Engineer: The target is a PilZ domain-containing protein from Sporosarcina: MRYNRHDYFRYSFEPYIPATFRIQLNNDKKLLSNEGQCEIADISTGGVKFITNLDLPVRSEILTIQLDFTIFEHPFEILGNIVWKKDAEEGYQYGFEFGEDQHADALIIEELKHHARKVKETE

The starting nanobody, numbered sequentially along its chain, is: EVQLVESGGGLVQPGGSLRLSCAASGFLFRGTIMSWVRQAPGKGLEWVATINPVDGSTDYVDSVKGRFTISRDNAKKSLYLQMNSLRAEDTAVYYCAKHPPAGYDDGLYYRGQGTLVTVSS

This is the structural model for those sequences.
């Protein structure tokens, strides 16, 4: 029995969307690292897959980051946790899960609708 | 931290009904694909039902179609499984499961401790 029926509800970007992230330092929500650069490969209402050359230390503790990106017009700033890491041909892939209090789901859907329409109009 | 706590299991006779509940915390529940999975005695884990957070669409394993209904209450961060017309083969530990947020590996769920459903005369 397949366990991955959730795949029906992901949006894949072509090309990938540029984004930046900052790591939460010492479990202090006020202390964030310098910006790292990444690209968003896909998104759902609960999380993001992003790619970067930076080797993040996800195995030792829960790594909390703020991820900043724009899909269409709205600048998202979402705090959440990196929940998986995989090697890629160039760099690393990471799964990012939105924090419980980050209510971005409805606005992501609206931004994706606009993005998808614009892509269709330029084909 | 992610927490999933199942409840509502118990002993029931064939043809009976039970409603399972799952309380969720530690992630954006209303944005997350949620499932019920079960494990019968001496058997592997079997997917039962899934509910999509975007359009509310549902899907079920063939053996429970027409008998089980998955639902969610985003305000209460709760997942439910209404089980009707229960059969002996439905006897299992039932787990609430959350799907990975993005881009992920088949069959990887975070799941709770489970709640036992026993269907017996």
């Amino acid at each position: 029995m397949r366990y991955n029926r959730h795949d029906y509800f992901r949006y894949s970007f072509e090309p990938y969307i540029p984004a930046t992230f900052r790591i939460q330092l010492n479990n202090d929500k006020k202390l964030l690292s310098n910006e790292g650069q990444c690209e968003i490969a896909d998104i759902s209402t609960g999380g993001v897959k992003f790619i970067t050359n930076l080797d993040l230390p996800v195995r030792s503790e829960i790594l909390t980051i703020q991820l900043d990106f724009t899909i269409f017009e709205h600048p998202f700033e979402i705090l959440g946790n990196i929940v998986w890491k995989k090697d890629a041909e160039e760099g690393y892939q990471y799964g990012f899960e939105f924090g419980e209090d980050q209510h971005a789901d409805a606005l992501i859907i609206e931004e994706l609708k606009h993005h998808a329409r614009k892509v269709k109009e330029t084909e | 931290e992610v927490q999933l706590v199942e409840s509502g299991g118990g002993l029931v006779q064939p043809g009976g009904s039970l409603r399972l509940s799952c309380a969720a915390s530690g992630f954006l529940f209303r944005g997350t694909i949620m499932s019920w999975v079960r494990q019968a005695p001496g058997k592997g884990l079997e997917w039962v039902a899934t509910i999509n957070p975007v359009d509310g669409s549902t899907d079920y394993v063939d053996s429970v179609k027409g008998r089980f209904t998955i639902s969610r209450d985003n305000a209460k961060k709760s997942l439910y499984l209404q089980m009707n017309s229960l059969r002996a083969e439905d006897t299992a530990v039932y787990y609430c499961a959350k799907h990975p947020p993005a881009g992920y590996d088949d069959g990887l769920y975070y799941r709770g401790q489970g709640t036992l459903v026993t269907v017996s005369s």

Analyst: All structures and effects here are computed predictions, with no experimental confirmation.

Engineer: What do P101K and A102E do in the binder's CDR3?

Analyst: They are predicted to weaken binding greatly, so the starting design remains the reference. P101 lies against target V83, F96 and E97, and A102 against target V48. Charges may fit poorly on this largely nonpolar patch, but the variant has no reliable pose to check.

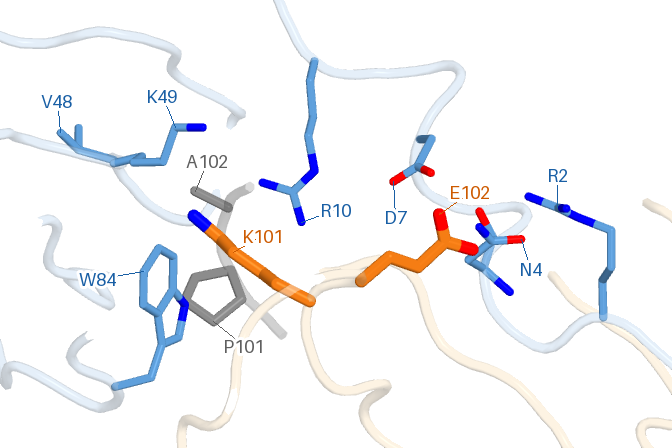
P101K and A102E laid onto the earlier pose near target R10, V48 and W84, with old side chains gray, new ones orange and target residues blue. Dashes in these pictures mark polar contacts in a single prediction; the description keeps to bonds found in a majority of the models.

Engineer: What about G26L in CDR1 with A102S?

Analyst: Predicted binding is essentially unchanged, and neither is kept. Position 26 bonds to target E100 through its backbone, which leucine preserves. S102 still touches target V48 and adds hydrogen bonds to D42 and W84, with no net benefit for the pair.

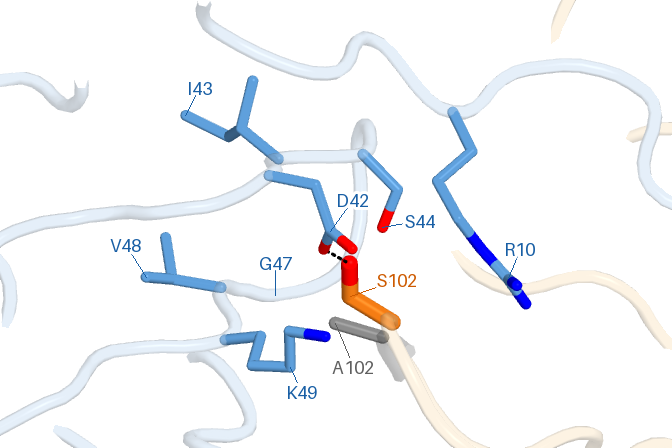
A102S near target D42, S44 and V48.

Engineer: And N52D in CDR2 with A102L?

Analyst: The modelled interface improves, making this the reference. Where alanine met only target V48, leucine also reaches R10, D42, I43, S44 and K49. Binder D52 rests on target Y8, whereas asparagine only grazed F9. Better filling around position 102 is a plausible cause, though this step cannot separate the mutations.

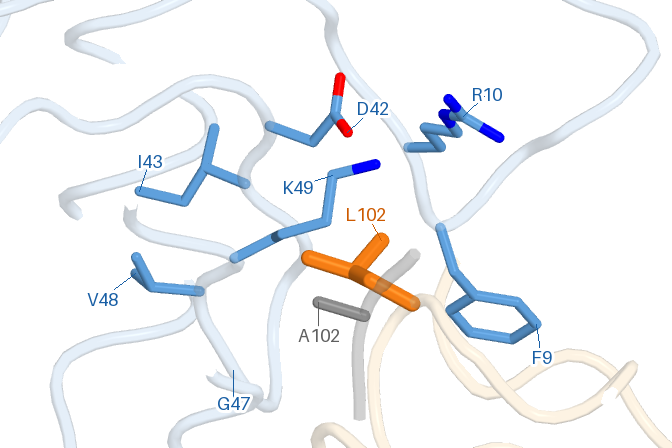
A102L among target R10, D42, I43, V48 and K49.

Engineer: How do F27P and I51L fare?

Analyst: Predicted binding is far weaker, and both are dropped. Binder F27 had touched target E97, while I51 had no lasting contact. Proline could distort CDR1, but the variant's placement is too uncertain to tell.

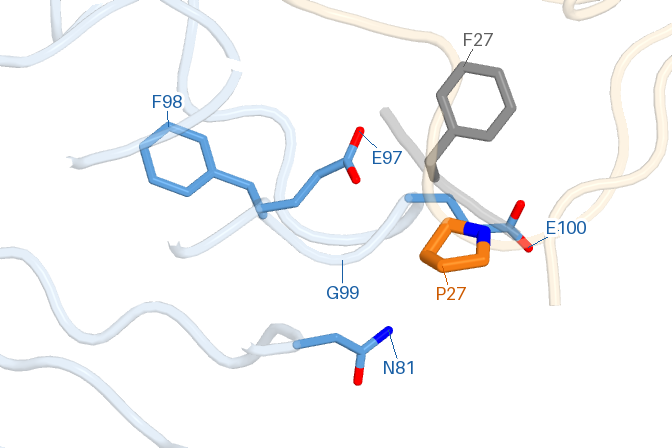
F27P near target E97, F98 and E100.

Engineer: What happens with R30Y and L102M?

Analyst: The pair is predicted to be severely damaging, so the reference stands. Tyrosine cannot reproduce the salt bridge from binder R30 to target D105, and flexible methionine replaces the branched leucine beside target V48. Without a dependable pose, the cause stays open.

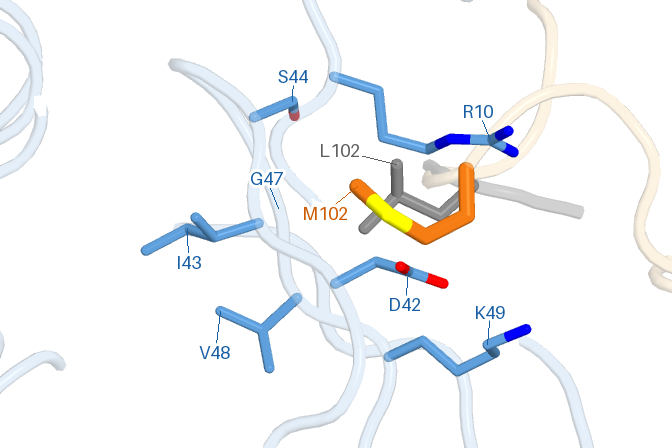
L102M near target R10, D42 and V48.

Engineer: And R30N with D52M?

Analyst: They are predicted to impair binding and are discarded. N30 only brushes target D105, giving up the salt bridge and the H103 contact, and binder L28 leaves target Q102. M52 still meets target Y8, so the visible losses lie in CDR1, although either mutation could contribute.

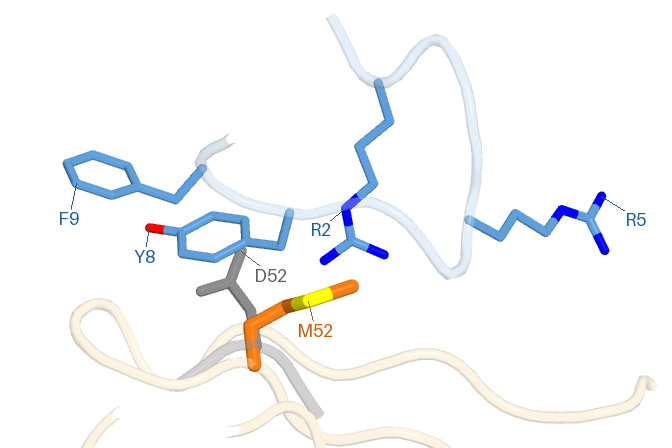
D52M near target Y8 and F9.

Engineer: What do D52V and D106E give?

Analyst: They are predicted to be tolerated, without gain, and the reference stays. V52 loses target Y8, while position 106 trades a salt bridge with target K86 for one with R2. Binder V54 and P101 also shed contacts, so gains and losses may cancel.

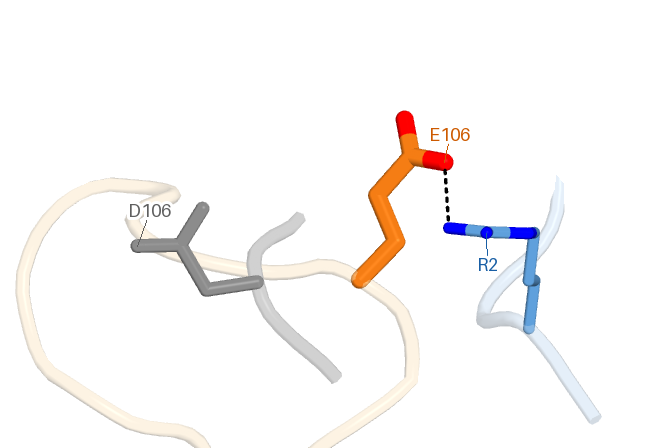
D106E beside target R2, with the old binder laid onto the new pose.

Engineer: The next step combines R30S, D59R and G103S. How does it compare?

Analyst: Predicted binding is stronger, and all three carry forward. S30 replaces the salt bridge to target D105 with a hydrogen bond. R59 reaches target H6, where aspartate had no steady partner, and S103 settles against target W84, which glycine hardly met. Binder Y104 and D106 also gain target R10 and Y3, respectively. The benefit may be spread across these sites.

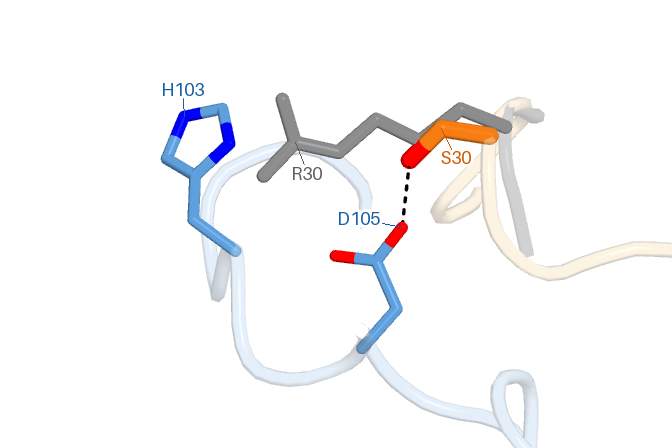
R30S beside target H103 and D105.

Engineer: What about I33L with Y104D?

Analyst: This is predicted to strengthen binding and becomes the reference. Position 33 keeps its contact with target Y8. Tyrosine 104 had touched and hydrogen-bonded to target R10; aspartate forms salt bridges with both R10 and K86, and the backbone of binder L102 now bonds to R10 too. Matching a basic patch with an acid is a likely explanation, though I33L may share the credit.

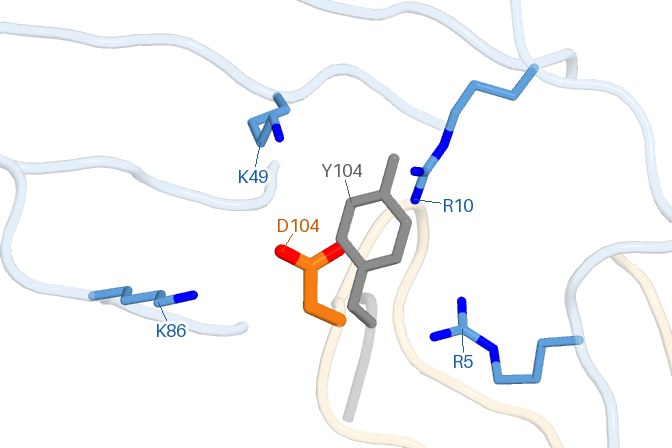
Y104D near target R10, K49 and K86.

Engineer: How about G31P with Y109V?

Analyst: The modelled interface deteriorates sharply, and neither is kept. Proline retains the backbone bond to target G46 but loses glycine's bond to T45. The pose shifts, separating binder F27 from target E97 and breaking the backbone bond from L28 to target F98. New contacts, P31 with target F98 and I108 and V109 with target M1, do not compensate. This spot may leave room only for glycine.

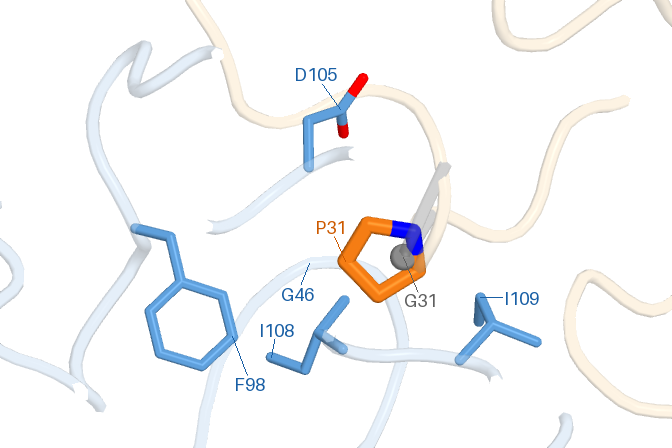
G31P near target G46, F98 and I108, with the old binder laid onto the new pose.

Engineer: And L33Y with D106S?

Analyst: Predicted binding stays about level, so the reference holds. Y33 remains on target Y8 and bonds to the backbone of F9. S106 touches target Y3 and R5 and bonds to the Y3 backbone, where aspartate had no stable contact. These additions do not explain why nothing is gained.

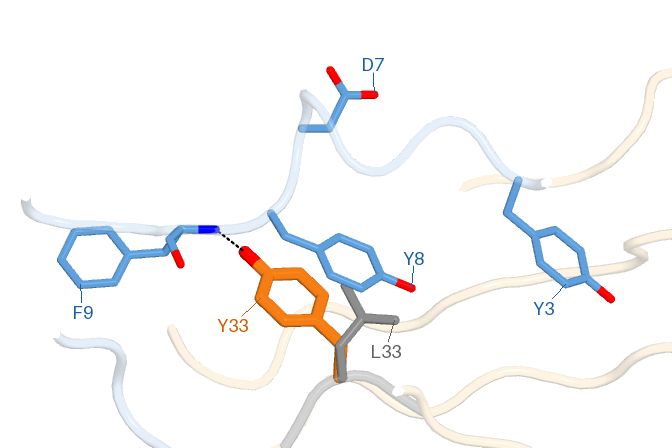
L33Y near target Y3, Y8 and F9.

Engineer: What follows from D52N and L102G?

Analyst: They are predicted to weaken binding and are set aside. G102 keeps the backbone bond to target R10 but loses all of leucine's packing, including that with I43, V48 and K49. New hydrogen bonds, from N52 to the target's D7 backbone and from S103 to target R10, apparently cannot make up for the emptied space.

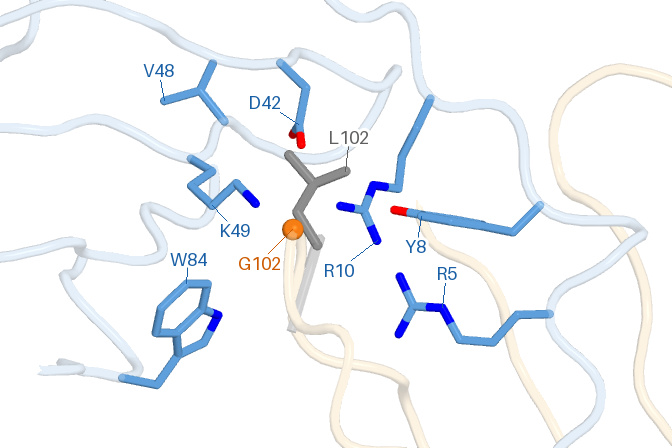
L102G near target R10, D42, V48 and K49.

Engineer: What if S30R and L102A restore those starting residues?

Analyst: Predicted binding is weaker, so S30 and L102 stay. Arginine regains its salt bridge with target D105, but alanine retains only packing against target K49 and the backbone bond to R10. That again suggests leucine's bulk matters, although neither shortening is tested alone.

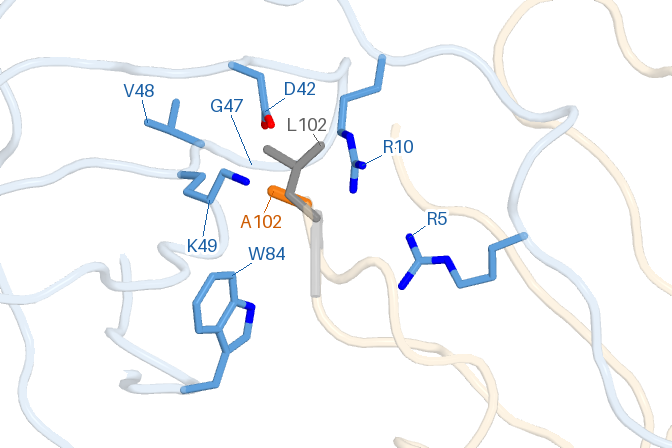
L102A near target R10, V48 and K49.

Engineer: How do G31H and D106E turn out?

Analyst: They are predicted to impair binding severely and are dropped. H31 bonds to target D105, but glycine's backbone bonds to target T45 and G46 disappear, as do those from binder G26 and L28 to target E100 and F98. E106 only skims the target's N-terminus. Since D106E appeared in a tolerated pair earlier, crowding at position 31 is the likelier cause.

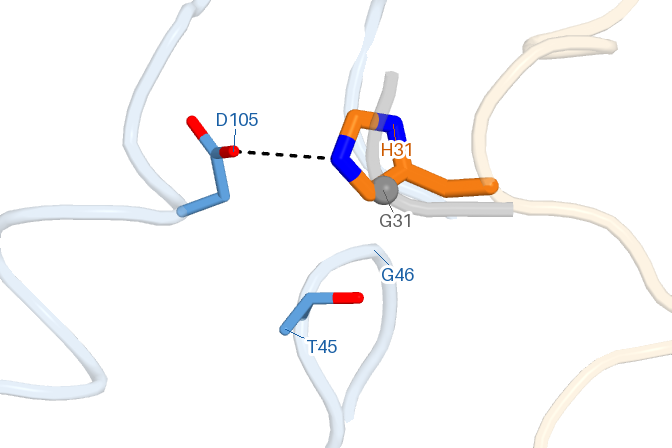
G31H beside target T45, G46 and D105.

Engineer: What about V54A with P101A?

Analyst: The pair is predicted to be advantageous and gives a new reference. A54 still touches target F9. A101 gives up target V83 but keeps G47 and W84, and adds a backbone bond to E97, plausibly because alanine has the amide hydrogen that proline lacks. Binder L33 and W47 gain contacts at the target's N-terminus, while F27, L28 and K77 lose some around target E97 to E100. The gain may reflect this wider adjustment.

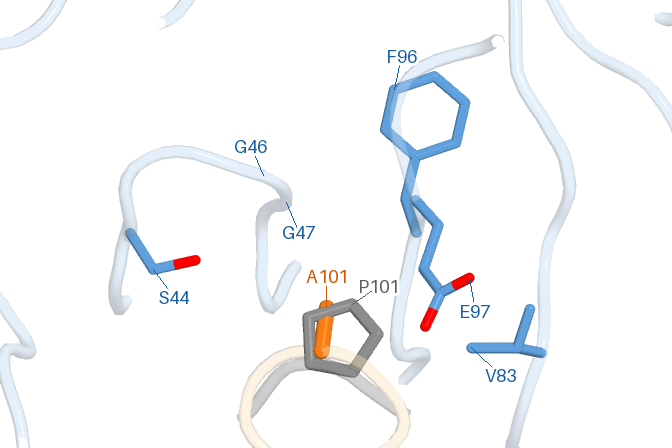
P101A near target G47, V83 and E97.

Engineer: And F27N with L33F?

Analyst: Predicted binding is much weaker, leaving the reference unchanged. Binder L33 now nestles against target Y3, R5 and Y8, where a ring may not fit. F27 scarcely reaches target E100 but could support its own loop. No trustworthy pose emerges to distinguish these ideas.

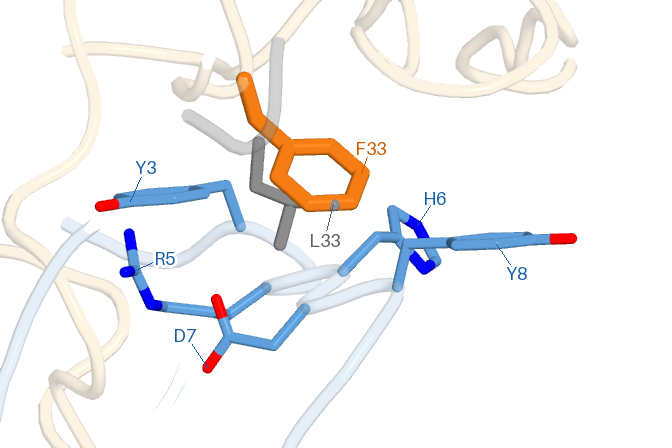
L33F near target Y3, R5 and Y8.

Engineer: What do F27N, L33W and S103L do together?

Analyst: They are predicted to be highly damaging, and none is kept. Larger side chains replace L33 beside target Y8 and S103 against target W84. Crowding is possible, but the placement is again unresolved, and F27N, shared with the previous step, could account for both results.

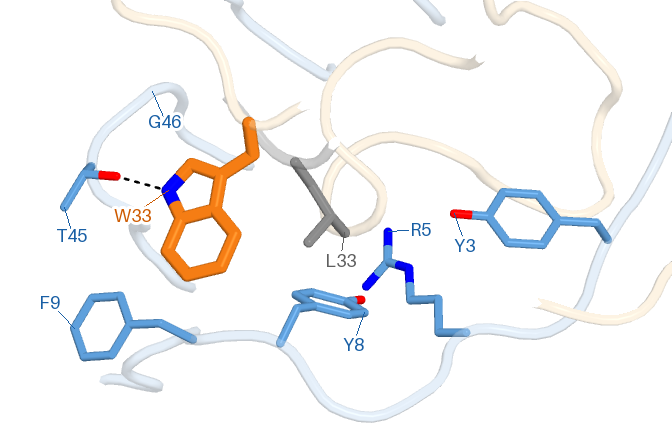
L33W near target Y3, R5, Y8 and F9.

Engineer: And L33Y, D52S and Y110V?

Analyst: The modelled interface deteriorates greatly, so the reference stands. Y33 keeps target Y8 and bonds to the F9 backbone but loses Y3 and R5. S52 gives up aspartate's hold on target Y8 and F9, and V110 loses a marginal contact with target V83. L33Y was tolerated in an earlier pair, so its companions or its changed surroundings may be responsible.

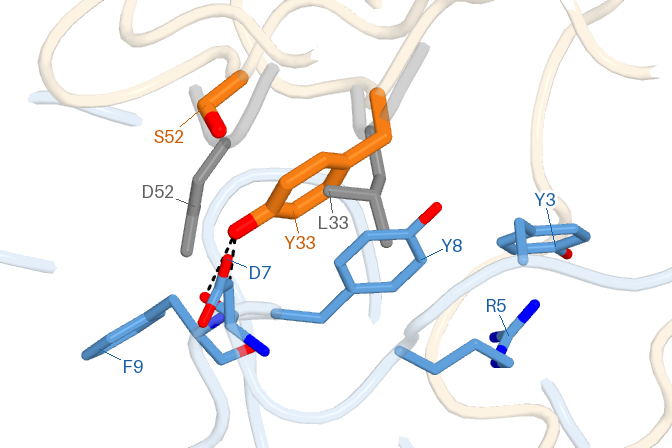
L33Y and D52S near target Y3, R5, Y8 and F9.

Engineer: Which design is best overall?

Analyst: The one carrying R30S, I33L, N52D, V54A, D59R, P101A, A102L, G103S and Y104D. Its predicted binding is far stronger than the starting design's, and its interface is modelled with confidence.

Its sequence is: EVQLVESGGGLVQPGGSLRLSCAASGFLFSGTLMSWVRQAPGKGLEWVATIDPADGSTRYVDSVKGRFTISRDNAKKSLYLQMNSLRAEDTAVYYCAKHPALSDDDGLYYRGQGTLVTVSS

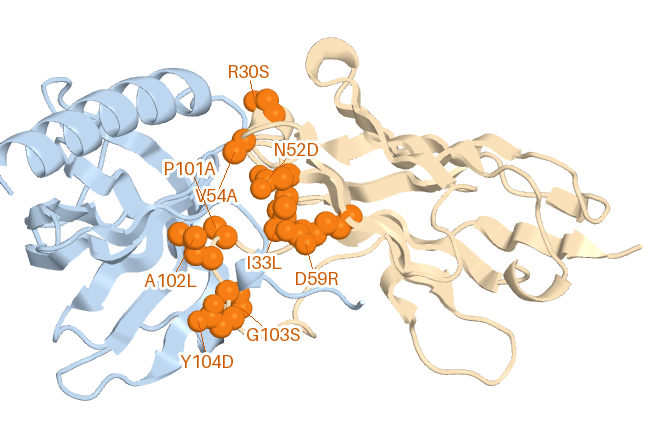
The final complex, with the target pale blue, the binder pale orange and side chains that differ from the start as orange spheres.

Engineer: What does this target want from a binder?

Analyst: The mutations come in groups, so individual preferences are inferences. In CDR3, the predictions favor alanine at 101, with its backbone bonded to target W84 and E97, and leucine at 102, filling the space lined by target R10, D42 to S44, V48 and K49. They also favor serine at 103 against target W84 and aspartate at 104 facing target R10.

In CDR1, they favor glycine at 31 for backbone bonds to target T45 and G46, leucine at 28 against target F98, and serine at 30 bonding to target D105. The target's N-terminal stretch is held by binder L33, W47, D52, A54 and R59, largely through packing around target Y3, Y8 and F9. Binder K77 and K98 supply positive charges for target E100 and E97.

The predictions disfavor combinations that replace binder G31 or F27, shrink L102, or put charges at 101 and 102, and aromatic residues at 33 come with no gain at best. Extra hydrogen bonds do not reliably improve the modelled interface, especially when close packing or existing backbone bonds are lost in exchange.